# Nanobody recognition of a ubiquitin-conjugating enzyme

The target was a ubiquitin-conjugating enzyme from Carpediemonas membranifera.

Target sequence: MGEDSQMHSRNETMSRIMRDLMKMHSDSPPGISAAPVSDDIMHWQAIILGPEDTPWENGIFELTVDFPDDYPHKPPRFKFVTNMYHPNIYVDGSICLDILQTNWSSVYDISAVLNSIRSLLTDPNPNSPANVEAARLFVTDKDAYEQQVFRCVQLSLA

Starting nanobody, numbered sequentially along the chain: QVQLVETGGGLVQPGGSLRLSCAASGFLFDNTLVGWARQVPGKGLEWVSYIFSDGATFYQDSVKGRFTISRDNAKSTVYLQMNSLKPEDTAVYYCATITLDPDTGELTDSWGQGTQVTVSS

The two are predicted to dock like this:
């Protein structure tokens, strides 16, 4: 029973990842895309486009997505590869977002999480900063903050 | 409801070839993903190859260049041509689909019963 139970659970995880893949291929929300790195369905590359009519406009931001063996019961790890300037994104690319931590739910899929991360770009939470300098500028000097965001956008295109 | 029937497994010598078939009952929609996974003895289940309805294909690195996935929508059938077979390809091969309900937008998956492929001298 143990091997059969473990095989069934891993089959469930693989099926769920393939459902996420189908959704991204056939019905991706605007401004996001993701797909497995060529030889490993447990590791994806994702792209978030900066929302129009915001300081993030035209930016192309790359992330990695690493699925745990017990997905969807635990969240995947999302991490920016692109250097980001944002109150809730650490300098190493890690993301401070509650649905990736204590408020994860198995009803979230990769599309929903990427859409939430894209929305986070324009709606930061300054009360829980991962980047203290960015959080401070966001609150005290919006013009200086937006200049740093614009620099970030330009570097994403190089 | 889609039912999947795999055929074409068997015993083959190293360097040989097999062609697996997966016959799907009921449908193949334009937004259908079909793939092959395998259960290797002593290891977990792993994806081997998959194909989207628009023809995009993906292959595990260990089979790239040796295996070819294809689909025939008129026959509701997906094929896995396996060439230059190696003992490490020995596994139970499963066909699986992700099916889109065009009315509700819901995604469901279906798995076949599996077919044994044994590569041995």
């Amino acid at each position: 029973m143990g091997e059969d139970s473990q095989m069934h659970s891993r089959n469930e995880t693989m099926s769920r990842i393939m459902r996420d893949l189908m959704k991204m291929h056939s019905d991706s929300p605007p401004g996001i895309s993701a797909a497995p790195v060529s030889d490993d369905i447990m590791h994806w590359q994702a792209i978030i486009l900066g929302p129009e009519d915001t300081p993030w406009e035209n930016g192309i931001f790359e992330l990695t997505v690493d699925f745990p063996d017990d997905y969807p019961h635990k969240p995947p790890r999302f991490k920016f590869v692109t250097n980001m300037y944002h109150p809730n994104i650490y300098v190493d690319g890690s993301i401070c977002l509650d649905i990736l931590q204590t408020n994860w739910s198995s009803v979230y899929d990769i599309s929903a999480v990427l859409n939430s991360i894209r929305s986070l770009l324009t709606d930061p939470n300054p009360n829980s900063p991962a980047n203290v300098e960015a959080a401070r500028l966001f609150v005290t000097d919006k013009d200086a903050y937006e200049q740093q965001v614009f620099r970030c956008v330009q570097l994403s295109l190089a | 409801q889609v039912q999947l029937v795999e055929t074409g497994g068997g015993l083959v010598q190293p360097g040989g070839s097999l062609r697996l078939s997966c016959a799907a009952s009921g449908f193949l929609f334009d937004n259908t993903l079909v793939g092959w996974a395998r259960q290797v003895p002593g290891k977990g289940l792993e994806w081997v190859s998959y194909i989207f309805s628009d023809g995009a294909t993906f292959y595990q690195d260990s089979v790239k260049g040796r295996f070819t996935i294809s689909r025939d929508n008129a026959k509701s059938t997906v094929y896995l041509q396996m060439n230059s077979l190696k003992p490490e390809d020995t596994a139970v091969y499963y066909c699986a689909t992700i099916t889109l309900d065009p009315d509700t937008g819901e995604l469901t998956d279906s798995w076949g019963q599996g077919t044994q492929v044994t590569v041995s001298s």

All structures and binding effects described here were computed, and none were measured.

## The target helix from Ser15 to His25

The first trial made the mutation Leu33Phe in the binder's CDR1, where the leucine had packed against target Met18 and Met22. The variant was a far poorer predicted binder, and the starting design remained the parent. No reliable complex emerged. Since both side chains are hydrophobic, the likely difficulty was fitting a larger, rigid ring against the methionines.

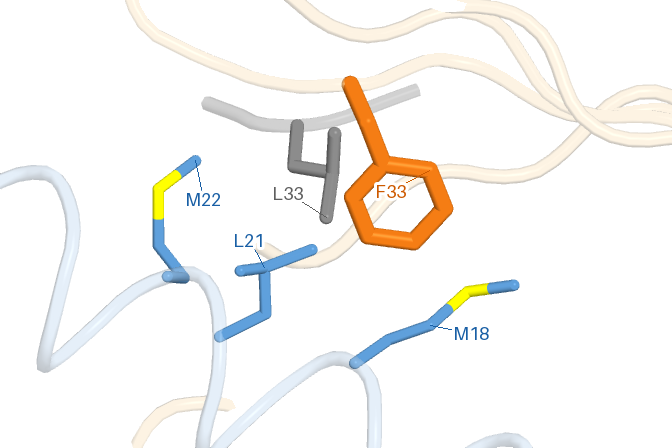
Leu33Phe beside target Met18, Leu21 and Met22, with the old side chain in gray, the new one in orange and target residues in blue. These views use one predicted model apiece and draw its polar contacts as dashes; only those that persist from model to model count as bonds in the text.

Trial 2 combined Ala56Glu in CDR2 with Leu107Thr in CDR3. The alanine had only grazed target His25, while the leucine had lain against target Arg19 and made a backbone hydrogen bond to it. The pair was predicted to strengthen binding and was carried forward. Glu56 reached His25, packing on it and forming a hydrogen bond. Thr107 lost the backbone bond but touched target Lys23 as well as Arg19. The glutamate's longer reach may have helped, although neither mutation was tested alone.

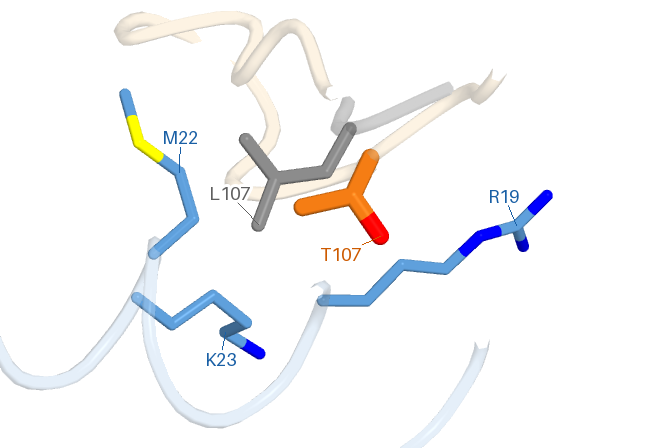
Leu107Thr with target Arg19, Met22 and Lys23.

In trial 3, Phe52Met replaced a CDR2 ring that rested on target Leu21, Met22 and His25, and Thr107Asp replaced the threonine beside target Arg19 and Lys23. Together they were expected to reduce affinity sharply, so the parent was kept. The variant could not be placed with confidence. An aspartate near basic residues might have seemed attractive, but any such benefit failed to rescue the pair. Loss of the flat aromatic surface at 52 was one possible cause.

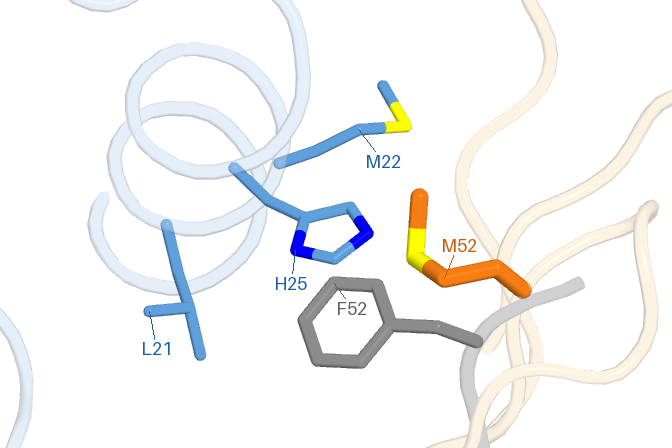
Phe52Met with target Leu21, Met22 and His25.

Trial 4 tested Asp109Ile alone. This CDR3 aspartate had formed a hydrogen bond with target Ser15 and a salt bridge with target Arg19. The mutation was predicted to weaken binding severely and was discarded. No dependable binding mode was found. Isoleucine can supply neither interaction, which suggested that this polar patch of the helix needed a polar, preferably acidic, partner.

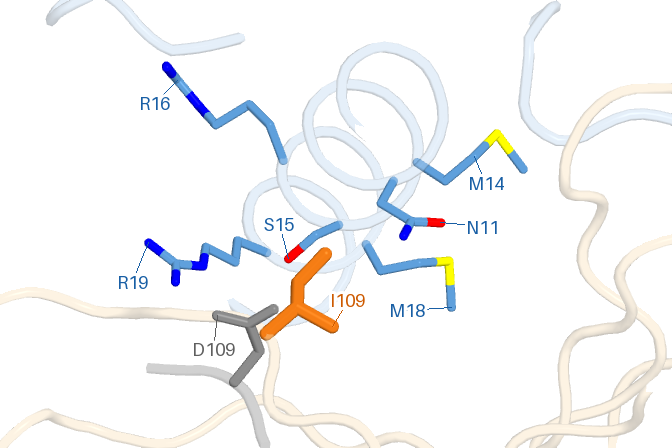
Asp109Ile, overlaid on the parent's pose, near target Asn11, Ser15, Met18 and Arg19.

Ile98Val, in trial 5, removed a single carbon from a CDR3 side chain that packed against target Met18, Arg19 and Met22. The result was a better predicted binder, which became the parent. Valine touched the same residues, so the contacts did not explain the gain. The smaller side chain may simply have fitted more comfortably against the helix.

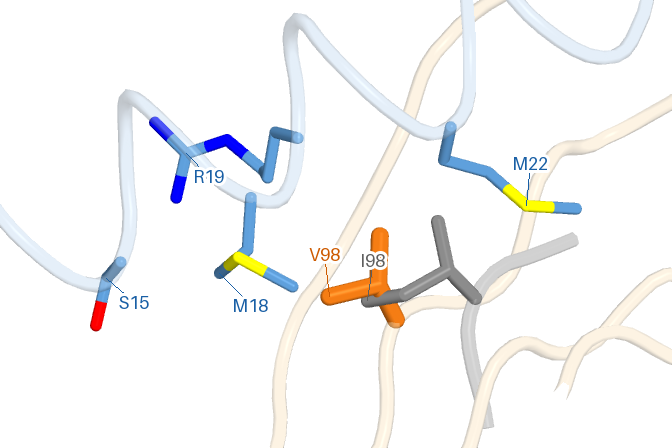
Ile98Val with target Ser15, Met18, Arg19 and Met22.

Trial 6 introduced Thr32His and Leu33Met in CDR1, with Tyr50Ile and Glu56Thr in CDR2. Thr32 had brushed target Met22, Leu33 and Tyr50 had both packed on target Met18 and Leu21, and Glu56 had lain against target His25. The set was expected to reduce affinity greatly and was not retained. It gave no trustworthy structure of the complex. Reshaping neighbouring hydrophobic contacts at once may have been too disruptive, but no single mutation could be blamed.

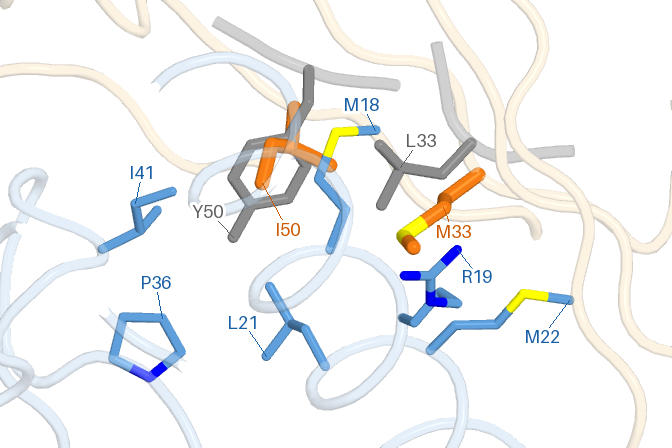
Leu33Met and Tyr50Ile with target Met18, Leu21, Met22, Pro36 and Ile41.

## CDR2 and the target loop at Ser38

Trial 7 changed a stretch of CDR2 through Thr57Leu, Phe58Gly and Tyr59Leu, and added Thr108Ser in CDR3. Phe58 had packed on target Ser38, which Tyr59 only skimmed. Thr57 had made no lasting contact, and Thr108 had lightly touched target Arg19. The combination was predicted to strengthen binding, and all four mutations entered the parent.

None of the new CDR2 residues held a steady contact, Ser108 still only skimmed Arg19, and binder Trp47 lost its packing on target Met18. The contacts therefore offered no explanation. Removing bulky rings and adding a flexible glycine might have let CDR2 settle more easily beside the target loop.

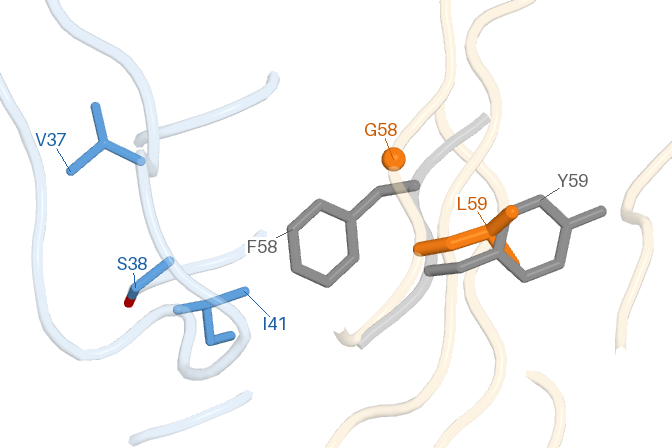
Phe58Gly and Tyr59Leu with target Val37, Ser38 and Ile41.

## CDR1 and CDR3 around target Met18 and Arg19

Trial 8 enlarged two side chains, with Gly35Leu in CDR1 and Thr107Trp in CDR3. The glycine had scarcely reached target Met18, and the threonine had packed on target Arg19. The double mutation was expected to enhance affinity and was adopted.

Leu35 now packed on Met18, while Trp107 spanned Arg19 and target Met22. Leucine plausibly filled a gap, and a broad indole ring is well suited to lying against arginine and methionine side chains. Other contacts shifted too. Binder Ala37 met target Met14, binder Trp47 met target Asp39, and binder Tyr50 exchanged packing on target Leu21 for a hydrogen bond to the Asp39 backbone. Binder Phe52 and Val98 lost contact with Met22.

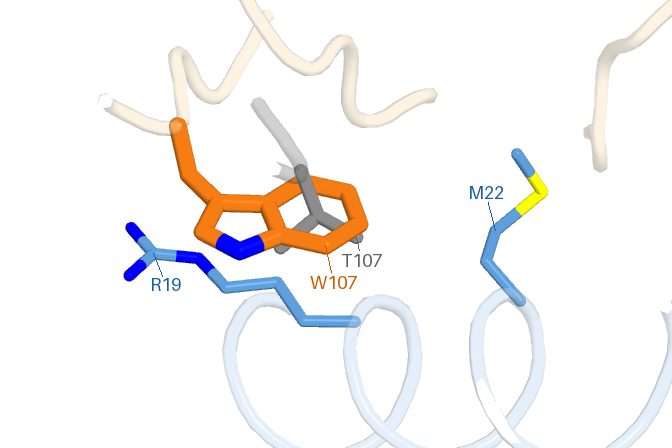
Thr107Trp with target Arg19 and Met22, the earlier binder overlaid on the new pose.

Trp107Val, in trial 9, replaced only the ring that lay across target Arg19 and Met22. This variant was a poorer predicted binder, and tryptophan stayed. Val107 touched Arg19 and target Lys23 but missed Met22. Binder Phe52, Val98 and Leu100 picked up Met22 as Leu33 lost it, and packing on target Ser15 diminished. The comparison suggested that the large ring contributed something a small hydrophobic side chain could not.

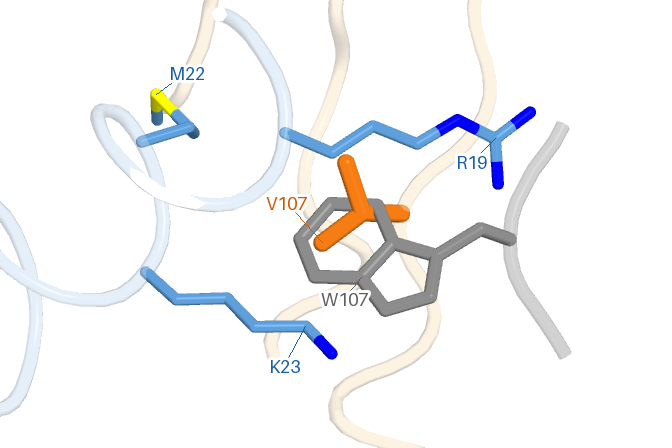
Trp107Val with target Arg19, Met22 and Lys23.

Trial 10 paired Ala96Leu with Asp109Tyr, both in CDR3. The alanine had packed on target Met18, and the aspartate had touched target Ser15 while forming its salt bridge with Arg19. The mutations were predicted to weaken binding greatly, leaving the parent in place. The nanobody took a different pose, in which Leu96 had no stable contact and Tyr109 lay on target Leu21 and His25, hydrogen-bonded to the backbone of target Ala34. Loss of the salt bridge, crowding at 96 or both may have displaced it.

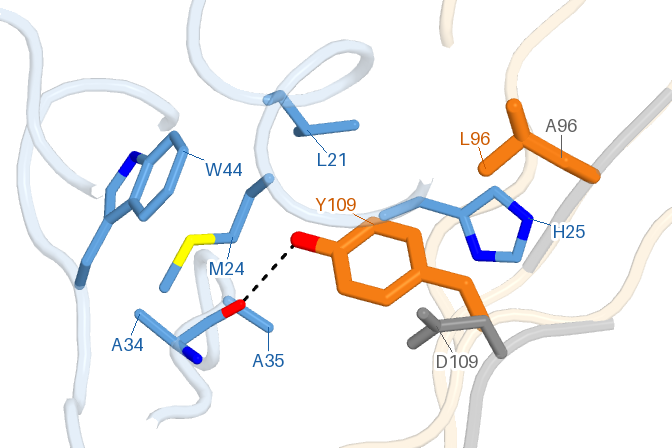
Asp109Tyr and Ala96Leu with target Leu21, Met24, His25, Ala34 and Trp44, the earlier binder overlaid on the new pose.

Trial 11 brought together Leu33Gly, Glu56Asp, Gly58Met and Ala96Phe. On the target, Leu33 had covered Met18, Leu21 and Met22, Glu56 had rested on His25, Gly58 had grazed Asp39, and Ala96 had packed on Met18. A much poorer predicted binder resulted, and it was set aside. Its position on the target remained uncertain. Stripping the side chain from 33 could have left a cavity, and a ring at 96 could have crowded Met18, though the effects were not separable.

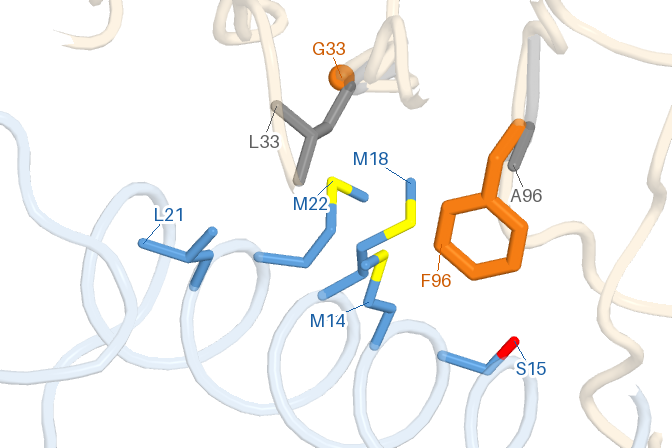
Leu33Gly and Ala96Phe, overlaid on the parent's pose, with target Met14, Ser15, Met18, Leu21 and Met22.

## Between the target helix and the Asp39 loop

In trial 12, Tyr50Ile accompanied Val98Ile. Tyr50 had packed on target Asp39 and Ile41 and hydrogen-bonded to the Asp39 backbone, while Val98 had touched target Ser15, Met18 and Arg19. This pair was expected to reduce affinity substantially and was not carried forward.

Ile50 made only glancing contact with target Leu21, and Ile98 kept Met18 and Arg19 but lost Ser15. Binder Leu59 lost its backbone hydrogen bond to Asp39, and binder Asp109 lost its salt bridge with Arg19, although it gained a hydrogen bond to Ser15. The attachments to both loop and helix thus appeared to have loosened.

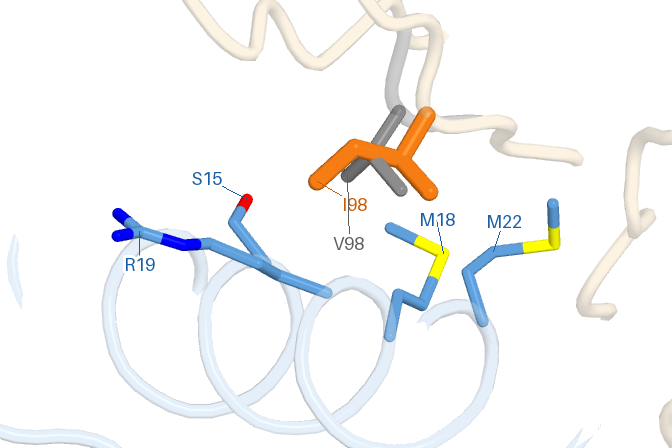
Val98Ile with target Ser15, Met18, Arg19 and Met22.

Trial 13 made Phe52Tyr and Asp54Ser in CDR2. The phenylalanine had packed on target Leu21 and His25, and the aspartate had hydrogen-bonded to His25. Predicted binding was essentially unchanged, and the parent was retained. Tyr52 preserved the ring's packing and added a hydrogen bond to the Leu21 backbone, whereas Ser54 hardly reached His25. A gain and a loss may have cancelled, or neither may have mattered much.

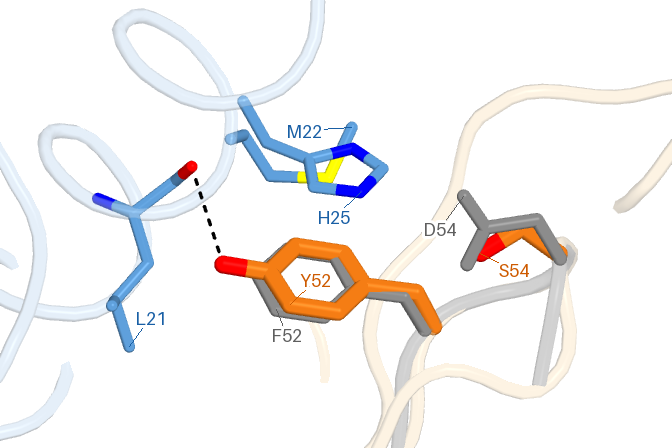
Phe52Tyr and Asp54Ser with target Leu21, Met22 and His25.

Trial 14 coupled Val98Ile with Trp107Ser. The valine had sat against target Ser15, Met18 and Arg19, and the tryptophan against Arg19 and Met22. The two were predicted to weaken binding markedly and were dropped. Ser107 touched only Arg19, and Ile98 traded Ser15 for Met22. Binder Tyr50 lost its bond to the target Asp39 backbone, and binder Ala96 left Met18. Both mutations probably contributed, since single changes had already favored valine at 98 and a large ring at 107.

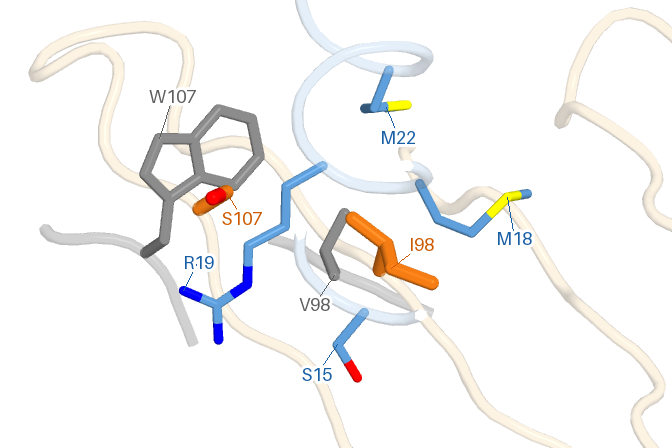
Val98Ile and Trp107Ser with target Ser15, Met18, Arg19 and Met22.

Gly58Arg and Ala96Val followed in trial 15. The glycine had been in faint contact with target Asp39, and the alanine had packed on target Met18. The variant was a poorer predicted binder and did not replace the parent. Arg58 hydrogen-bonded to the backbone of target Pro36, and Val96 still met Met18. However, binder Ala37 and Trp47 lost target Met14, and binder Leu45 lost target Asn11. Added bulk, perhaps at 96, may have eased the framework away from the helix.

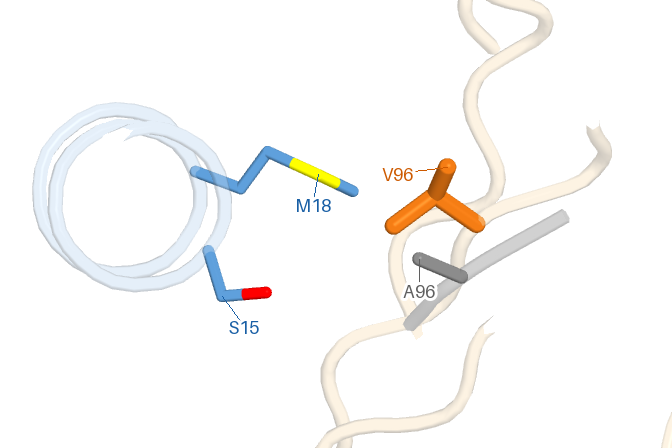
Ala96Val with target Ser15 and Met18.

Trial 16 tested Leu35Val, shortening a CDR1 side chain that packed on target Met18. The mutation was expected to reduce affinity, so leucine was kept. Valine still touched Met18, but binder Tyr50 and Leu59 lost their hydrogen bonds to target Asp39, and Tyr50 also left target Ile41. Leucine's extra reach may have held the binder in an orientation that engaged helix and loop together.

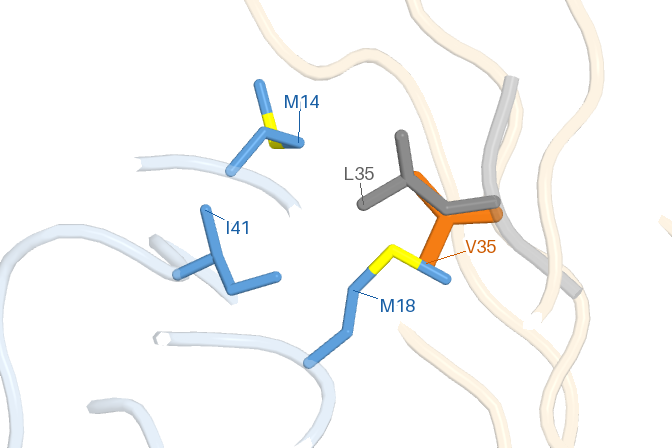
Leu35Val with target Met14, Met18 and Ile41.

Trial 17 combined Thr32His with Gly58Leu, at positions that had only brushed target Met22 and Asp39, respectively. The variant was about as good a predicted binder as the parent, which was kept. His32 remained marginal, while Leu58 packed on target Pro36 and Asp39. Binder Leu35, Tyr50 and Phe52 gained helix contacts, but Tyr50 and Leu59 lost their hydrogen bonds to Asp39. The added packing may have offset the lost bonds.

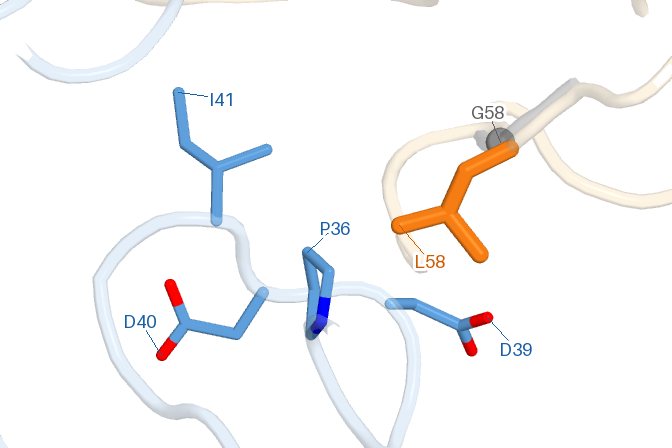
Gly58Leu with target Pro36, Asp39, Asp40 and Ile41.

## The whole interface

The best design was the one from trial 8, a far better predicted binder than the start, with a confidently modelled interface. It differed from the start by Gly35Leu, Ala56Glu, Thr57Leu, Phe58Gly, Tyr59Leu, Ile98Val, Leu107Trp and Thr108Ser.

Final sequence: QVQLVETGGGLVQPGGSLRLSCAASGFLFDNTLVLWARQVPGKGLEWVSYIFSDGELGLQDSVKGRFTISRDNAKSTVYLQMNSLKPEDTAVYYCATVTLDPDTGEWSDSWGQGTQVTVSS

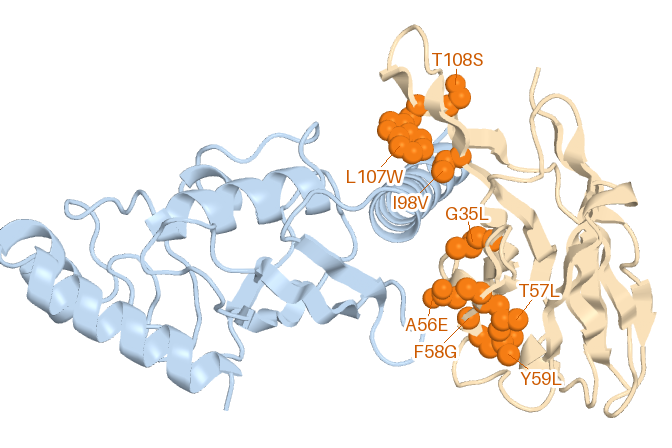
The final complex, with the target in pale blue, the binder in pale orange and side chains that differ from the start as orange spheres.

The predictions favored closely fitted hydrophobic side chains around target Met18, Leu21 and Met22: leucine at binder positions 33 and 35, valine at 98, and a broad tryptophan at 107 across target Arg19 and Met22. They also favored aspartate at 109, paired with Arg19. Binder framework residues Leu45, Trp47 and Trp111 covered target Met14 and were never varied.

Evidence elsewhere came from combined mutations. It supported alanine at binder position 96, tyrosine at 50 against the target's Asp39 loop, and an aromatic ring at 52 with glutamate at 56 beside target His25. Binder positions 32, 54 and 58 tolerated some substitution.

The changes to avoid, according to the predictions, were phenylalanine at binder position 33, a shorter side chain at 35, isoleucine at 98, a small residue at 107, loss of the acid at 109 and, less certainly, added bulk at 96.